# Tuning a minibinder against a Rap1a/Tai family immunity protein

Our target is a Rap1a/Tai family immunity protein from Rhizobium: MKRWGLALVAAMTASTAQAGFFNGNDLYKNCTQSGSNSFMTGYVSGWVDKWQFDSYHVGEAARQKNKQSAPNADLMVEMVFLGVAIEGDICMPEKATAGQVADVFCKYLKDNPAQRAESGNMLLGKALAASFSCSN

We start from this 70-residue minibinder: MSAESLNRYANSERRRRLHSKQRQAQEIVRQYLEEREAEDPDGEELEALLAELAELLEEIFDDYIEIGKA

Modelled complex:
């Protein structure tokens, strides 16, 4: 058994780059502390707002790029993968509230302590896909 | 932004149709890549898959744009 194999796995689980201001450990503190509800509702609201705008922006940018050059196989394949990555498998109920989404996120963080070192923006996407999948 | 609803942009019915189209597009991509990597790829099949994908992508882009208008 090679030491470098174990070190690589440990580095991957410890995460060396965090693409955001908060990881799941930072955010989970707001789930268990009195008076922190407004922070978490703000966090999830900003995330959902940006997520919905990104869907629109991808569509506009992709349409414009197709007009500038003849579509080709590699570009079309890339557009499918990028669109899926940005959208995720998230179909929010029409009446979902910031409080409800915050509750969903906090339950996910509580249920997945081993994953809390991951970035908060990735974890929220996973939490919403788990609770509001489009496949149901 | 109201605490009562996050979802002024959700447009749930259109978004479900978008995700159905995305799954179709992923399947076309899977078939395209599988045929492209075959030992003797069928060029006519590859062209047919890409034509189908291009048409589907236009529908997907329309849905993205309409979701953003809500």
């Amino acid at each position: 058994m090679k030491r470098w194999g174990l070190a690589l796995v440990a580095a991957m689980t410890a995460s060396t780059a965090q693409a955001g201001f908060f990881n799941g450990n930072d955010l989970y503190k707001n789930c268990t502390q009195s008076g922190s509800n407004s922070f978490m509702t703000g966090y999830v609201s900003g995330w959902v707002d940006k997520w919905q705008f990104d869907s629109y922006h991808v569509g506009e940018a992709a349409r414009q790029k197709n007009k500038q050059s003849a579509p080709n196989a590699d570009l079309m394949v890339e557009m499918v993968f990028l669109g899926v990555a940005i959208e995720g498998d998230i179909c929010m109920p029409e009446k979902a509230t910031a409080g409800q989404v915050a509750d969903v996120f906090c339950k996910y963080l509580k249920d997945n302590p081993a994953q809390r070192a991951e970035s908060g923006n990735m974890l929220l996407g996973k939490a919403l896909a788990a609770s509001f999948s489009c496949s149901n | 932004m109201s605490a009562e609803s996050l979802n002024r942009y959700a447009n749930s019915e259109r978004r479900r149709r978008l995700h159905s189209k995305q799954r179709q597009a992923q399947e076309i991509v899977r078939q395209y890549l599988e045929e492209r990597e075959a030992e003797d790829p069928d060029g006519e099949e590859l062209e047919a898959l890409l034509a189908e994908l291009a048409e589907l992508l236009e529908e997907i882009f329309d849905d993205y744009i309409e979701i953003g208008k809500a």

Let's look at the site. The target's helices offer a nonpolar stretch around M76, V80 and V84, bordered by charged R63, D74 and E87, and a loop runs from G88 to T97. The binder meets this surface with an N-terminal loop and two helices.

Every structure and outcome here is a computational prediction, and none comes from an assay. We compare each candidate with the running best, and substitutions are always in the binder.

## R16->Q

R16, in the first helix, rests against target C91 and hydrogen-bonds to the backbone of target C134. The model says R16->Q leaves the interface about as strong, so we keep the starting design. Glutamine holds the C91 contact without the hydrogen bond, which suggests that bond contributes little.

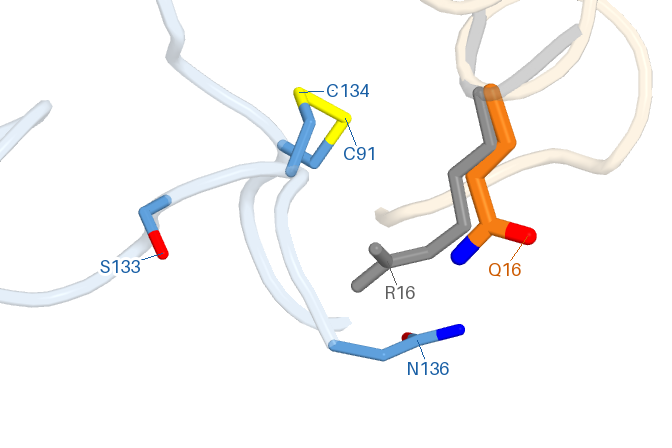
R16->Q near target C91 and C134, with the old side chain gray, the new one orange and target residues blue. Here and below, any dashes link polar atoms that lie close in one sampled model; the description keeps to bonds found in a majority of the models.

## Q22->L

Farther along that helix, Q22 hydrogen-bonds to the backbone of target G83 and touches target V84. The Q22->L variant, set against the running best, is predicted to be a stronger binder, and we carry it forward.

Leucine lies against target G83 and E87, and binder H19 gains contact with target C91. A better local fit may outweigh the lost hydrogen bond.

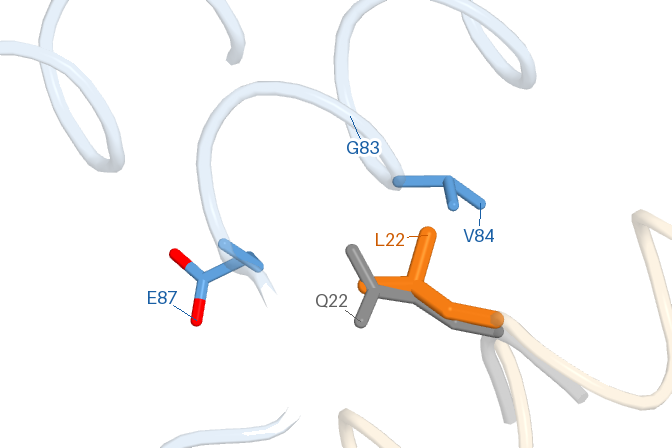
Q22->L beside target G83, V84 and E87.

## R23->K and R36->E

Both sit in the first helix. R23 grazes target D89, C134 and S135, while R36 forms a salt bridge with target D74. In predicted binding, the advantage goes to the running best.

K23 only brushes target S135, and E36 has no lasting contact. Putting an acid near the target's aspartate is the likelier problem, though the substitutions come together.

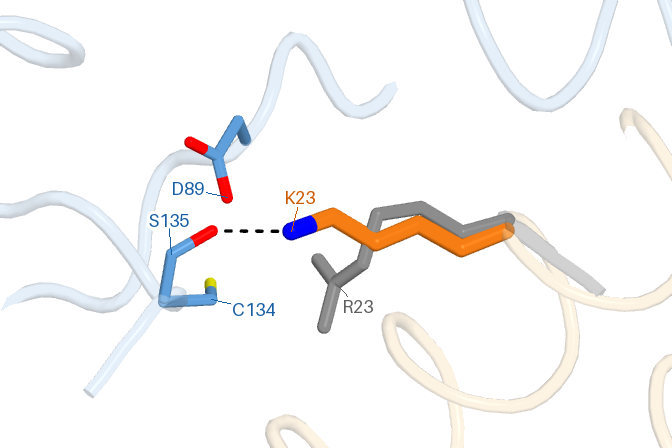
R23->K with target D89, C134 and S135.

## Y32->M and I65->W

Y32, in the first helix, leans on target A73, and I65, in the second, on target R63. With Y32->M and I65->W present, modelled binding appears greatly diminished.

Methionine merely skims target V77, and tryptophan meets target E60. The cost could come from losing a ring at one position, adding bulk at the other, or both.

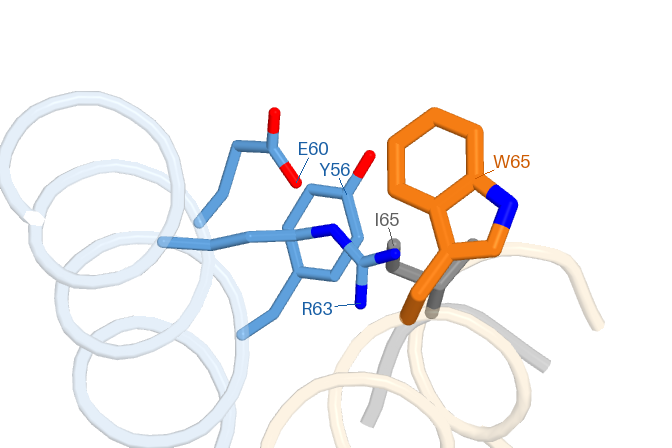
I65->W among target Y56, E60 and R63.

## R15->Y and L33->T

In the first helix, R15 lies against target W51 and forms a salt bridge with target E87, while L33 has no stable partner. The double change hurts predicted binding badly.

Tyrosine touches and hydrogen-bonds to E87, but the charge pair and the W51 contact are gone. That seems a likely cause, although T33, still off the target, could also destabilize the helix.

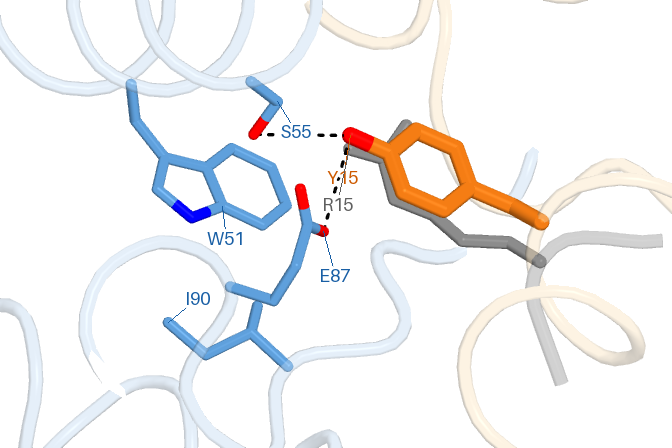
R15->Y with target W51, S55, E87 and I90.

## R16->W and F61->D

R16 contacts target C91 and C134, and F61, in the second helix, nestles against target A62, R63 and M79. The model says this pair leaves binding roughly intact, and the running best stands.

Tryptophan spreads over target C91, C134 and N136, while aspartate keeps only R63. Either both substitutions are tolerated, or a gain offsets a loss.

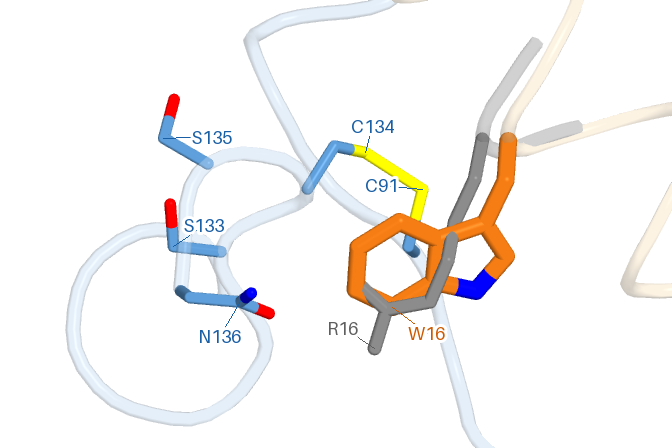
R16->W beside target C91, C134 and N136.

## M1->K and Y64->S

M1, at the binder's tip, has no persistent contact, while Y64, in the second helix, rests on target S55 and E87. Set against the running best, this variant is computed to be about an equivalent binder, and we leave it behind.

Lysine stays free, and serine hydrogen-bonds to the backbone of target S55. The ring at 64 therefore looks replaceable.

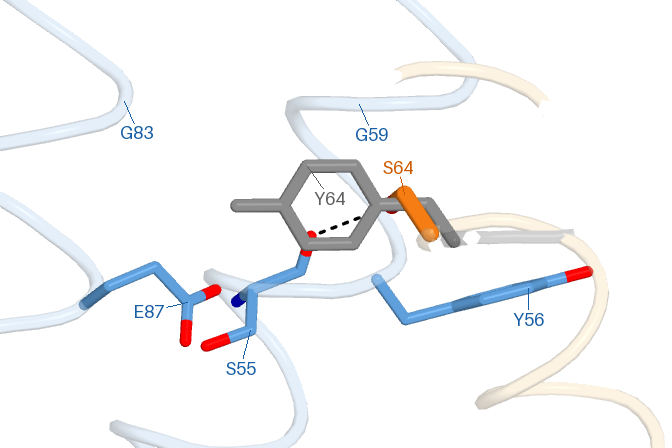
Y64->S with target S55, G59 and E87.

## L6->A and F61->L

L6, in the binder's loop, tucks among target S45, V48, T97, A98 and V101, and pairs backbone to backbone with target A96. F61 meets target A62, R63 and M79. Against the running best, predicted binding is roughly a tie, so neither substitution stays.

Alanine loses the L6 contacts, while L61 retains phenylalanine's partners. Binder Y9 now reaches target M92 and A96, so the loop may compensate by rearranging.

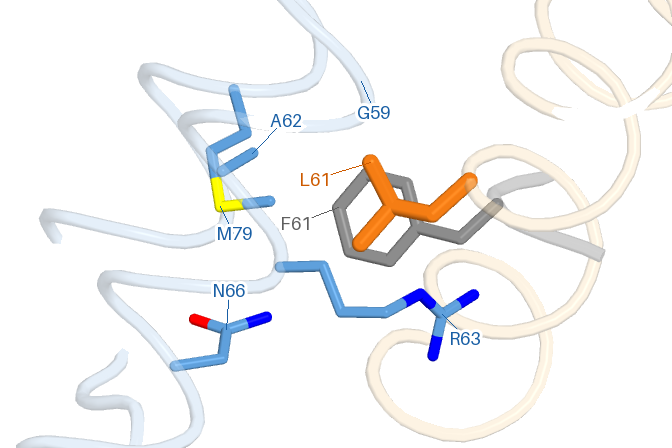
F61->L against target A62, R63 and M79.

## R30->L

R30 sits in the first helix without engaging the target. In the presence of R30->L, modelled binding appears unaffected, and we keep arginine. Leucine finds no partner either, which probably explains the tie, although binder L33 picks up target F81.

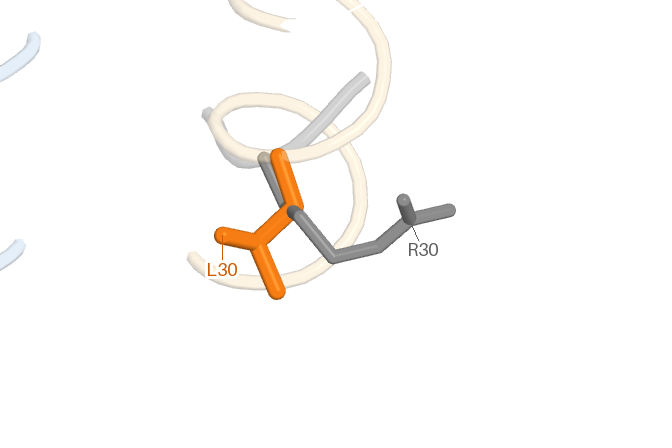
R30->L, with no target residue near enough to draw.

## L6->K and R36->V

L6 occupies its niche by target V48 and V101, and R36 pairs with target D74. This change is predicted to hurt binding.

Neither new residue keeps a regular contact, and binder S5, N7 and S12 lose hydrogen bonds to the target loop's backbone. Both substitutions may contribute, but a second setback involving R36 suggests its salt bridge matters.

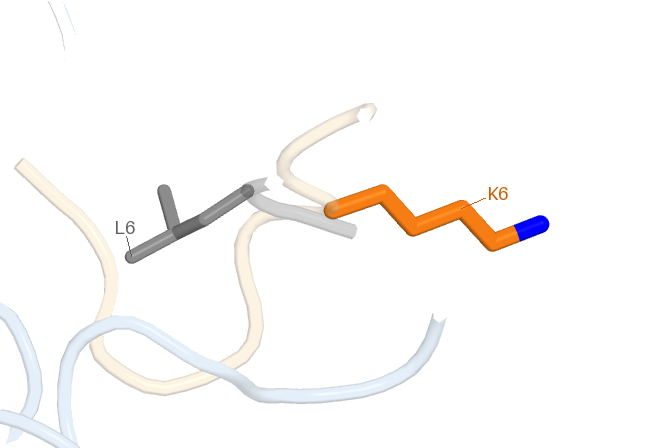
L6->K, with the old binder overlaid on the new pose and no target residue within drawing range.

## L22->M and A25->L

These are neighbours on the first helix, L22 against target G83 and E87, and A25 against target V80. The model says the pair weakens the interface severely.

It cannot place this binder reliably, so we have no new contacts to interpret. Leucine may overcrowd the space that alanine fills, but that remains a guess.

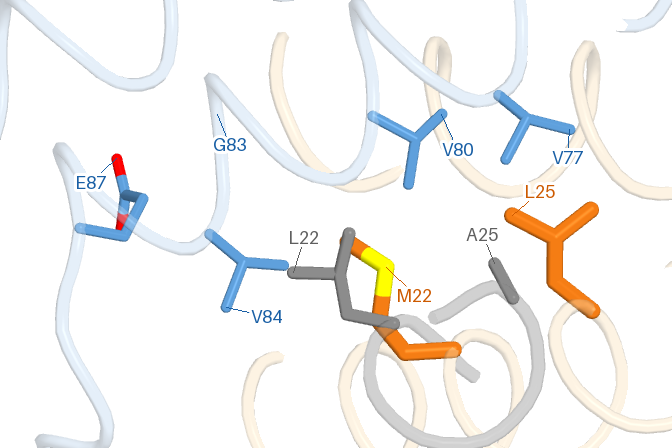
L22->M and A25->L with target V80, G83, V84 and E87.

## L6->S and F61->Q

We return to L6, beside target V48 and V101, and F61, beside target A62, R63 and M79. The variant, set against the running best, is expected to be a weaker binder.

Serine only grazes target A96 and T97, and glutamine retains just R63. Perhaps the interface can absorb a loss at one of these nonpolar patches more easily than at both.

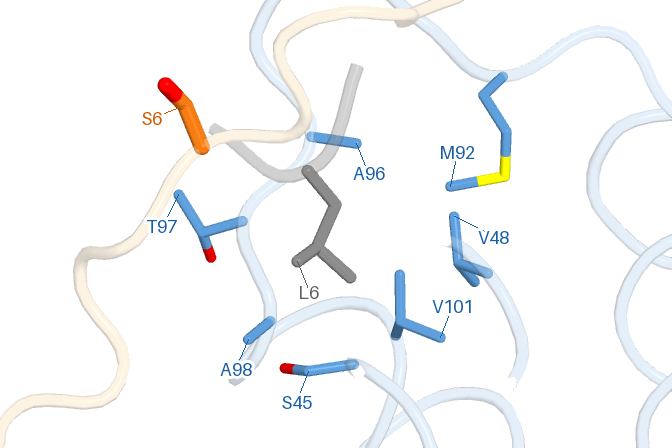
L6->S with target V48, A96, T97 and V101.

## S12->A and Y64->Q

S12, early in the first helix, hydrogen-bonds to the backbone of target M92, and Y64 lies on target S55 and E87. In predicted binding, the advantage goes to the variant, which becomes the running best.

Alanine lightly touches target M92 and E94. Q64 contacts target G59 and hydrogen-bonds to target E87 and, through its backbone, S55. Those polar contacts may help, as may alanine's preference for helices, but we cannot divide the credit.

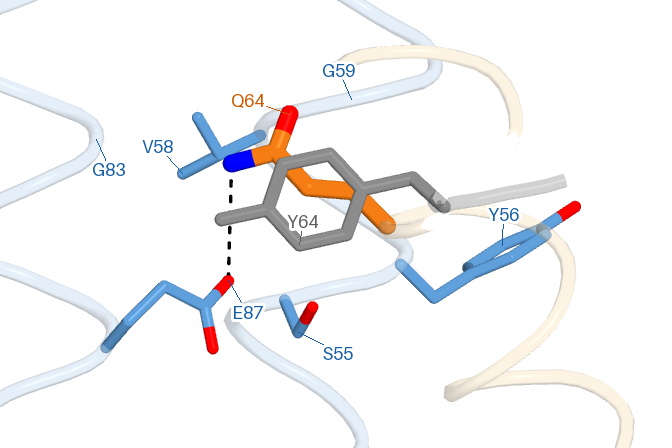
Y64->Q among target S55, G59 and E87.

## A25->H and L57->E

A25 faces target V80, while L57, in the second helix, presses on target M76. With A25->H and L57->E present, computed binding appears sharply diminished.

Histidine reaches target V77 and V80, and glutamate still meets M76, but binder L22 and Q26 lose contacts around target G83 and V84. Plausibly, the larger residue displaces the first helix while the charge sits poorly on a nonpolar surface.

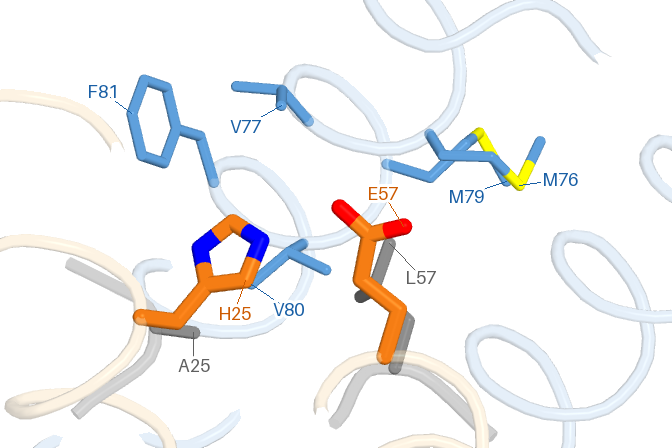
A25->H and L57->E near target M76, V77 and V80.

## L57->A

Now L57, the partner of target M76, changes alone. The L57->A change hurts predicted binding greatly.

Alanine scarcely reaches target M76 and M79, and binder Q64 loses its hydrogen bond to target E87. Here we can assign the effect to one position, where leucine's nonpolar bulk probably fills space that a methyl group cannot.

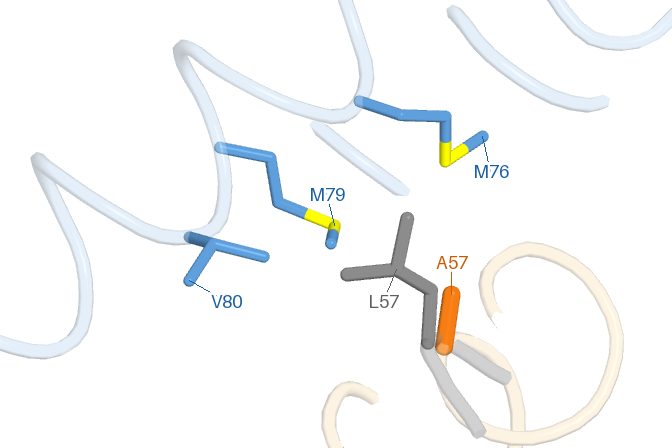
L57->A with target M76, M79 and V80.

## Y9->F and A10->G

In the binder's loop, Y9 touches target V48 and Q52 and hydrogen-bonds to target D49, while A10 touches target E94. The model says the pair strengthens the interface, so we carry both forward.

F9 only brushes E94, but G10 hydrogen-bonds to it through its own backbone. Binder S5 and N7 also regain bonds to the backbone of target E94 and M92. The loop seems to settle differently, and either substitution could be responsible.

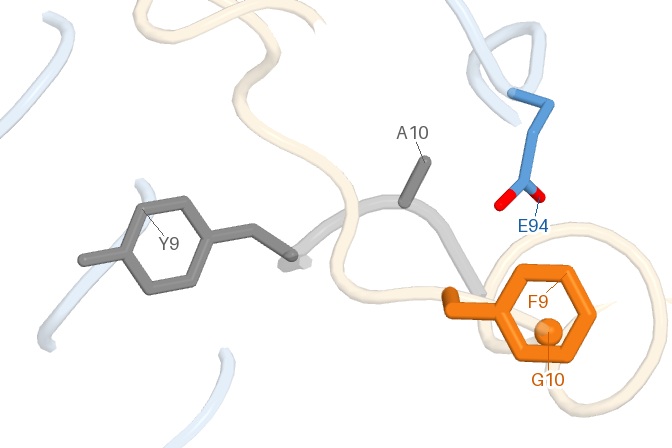
Y9->F and A10->G near target E94, with the old binder overlaid on the new pose.

## L22->N

L22 now lies against target G83, V84 and E87. The L22->N variant, set against the running best, is predicted to bind about equally well, and leucine stays.

Asparagine keeps only V84, so the contacts don't explain the tie. It cautions us against attributing leucine's earlier gain simply to hydrophobicity.

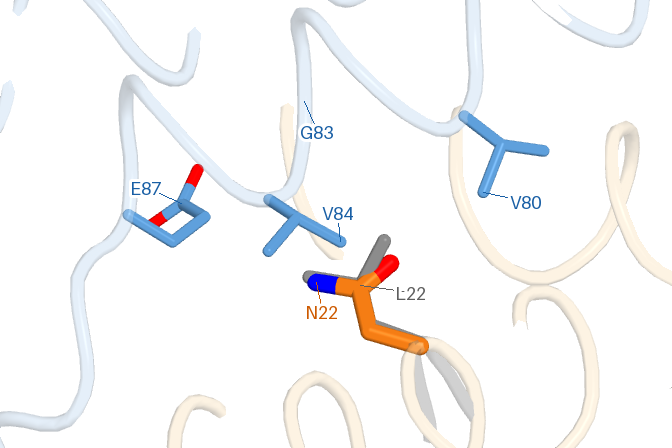
L22->N beside target G83, V84 and E87.

## N7->G and R30->L

N7, in the loop, hydrogen-bonds to the backbone of target M92 and P93 and touches target E94. R30 remains off the interface. On computed binding, the running best has the advantage.

Glycine loses those bonds and just skims E94, and L30 contacts nothing consistently. Since R30->L alone is neutral in an earlier candidate, losing the asparagine side chain is the probable cause.

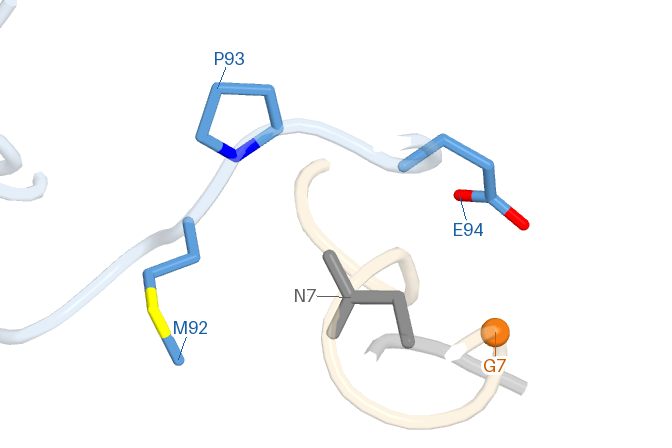
N7->G with target M92, P93 and E94.

## R30->L and Y32->F

R30 has no regular partner, and Y32 rests on target A73. With R30->L and Y32->F present, predicted binding appears essentially unaffected, and neither is kept.

L30 stays off the target, and phenylalanine preserves the A73 contact, suggesting that tyrosine's hydroxyl is dispensable.

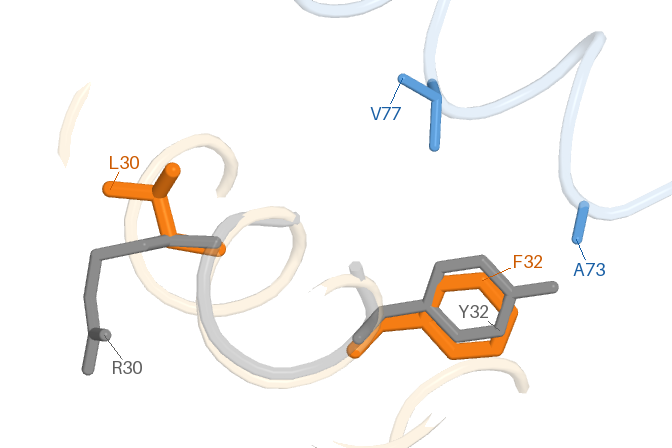
Y32->F and R30->L, with target A73 and V77.

## What this target wants

The overall best carries Y9->F, A10->G, S12->A, Q22->L and Y64->Q. It is predicted to bind far better than the starting design, with a confidently modelled interface.

Here is its sequence: MSAESLNRFGNAERRRRLHSKLRQAQEIVRQYLEEREAEDPDGEELEALLAELAELLEEIFDDQIEIGKA

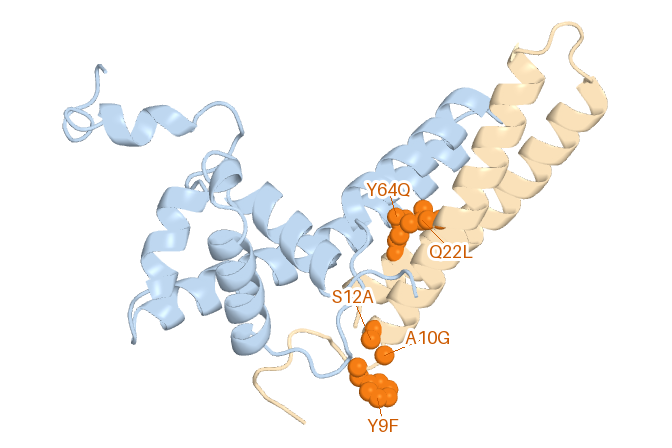
The whole final complex, with the target pale blue, the binder pale orange and the substituted side chains as orange spheres.

So what do the predictions favor? The clearest preference is a substantial nonpolar side chain, such as leucine, at binder position 57 against target M76. Evidence from paired substitutions also favors a small residue at 25 facing target V80, an aromatic ring at 32 by target A73, and arginines at 15 and 36 to pair with target E87 and D74.

Along the target's loop, they favor binder N7 with its hydrogen bonds to backbone, along with F9 and G10 as a pair. Binder A12 and Q64 are likewise favored together, and position 22 accepts leucine or asparagine. Binder positions 16 and 30 look permissive.

The predictions argue against shrinking binder L57 and, less directly, against charging it, enlarging A25, removing either arginine salt bridge or stripping N7 of its side chain. They also disfavor combining M32 with W65 in the binder, or making L6 and F61 polar at the same time.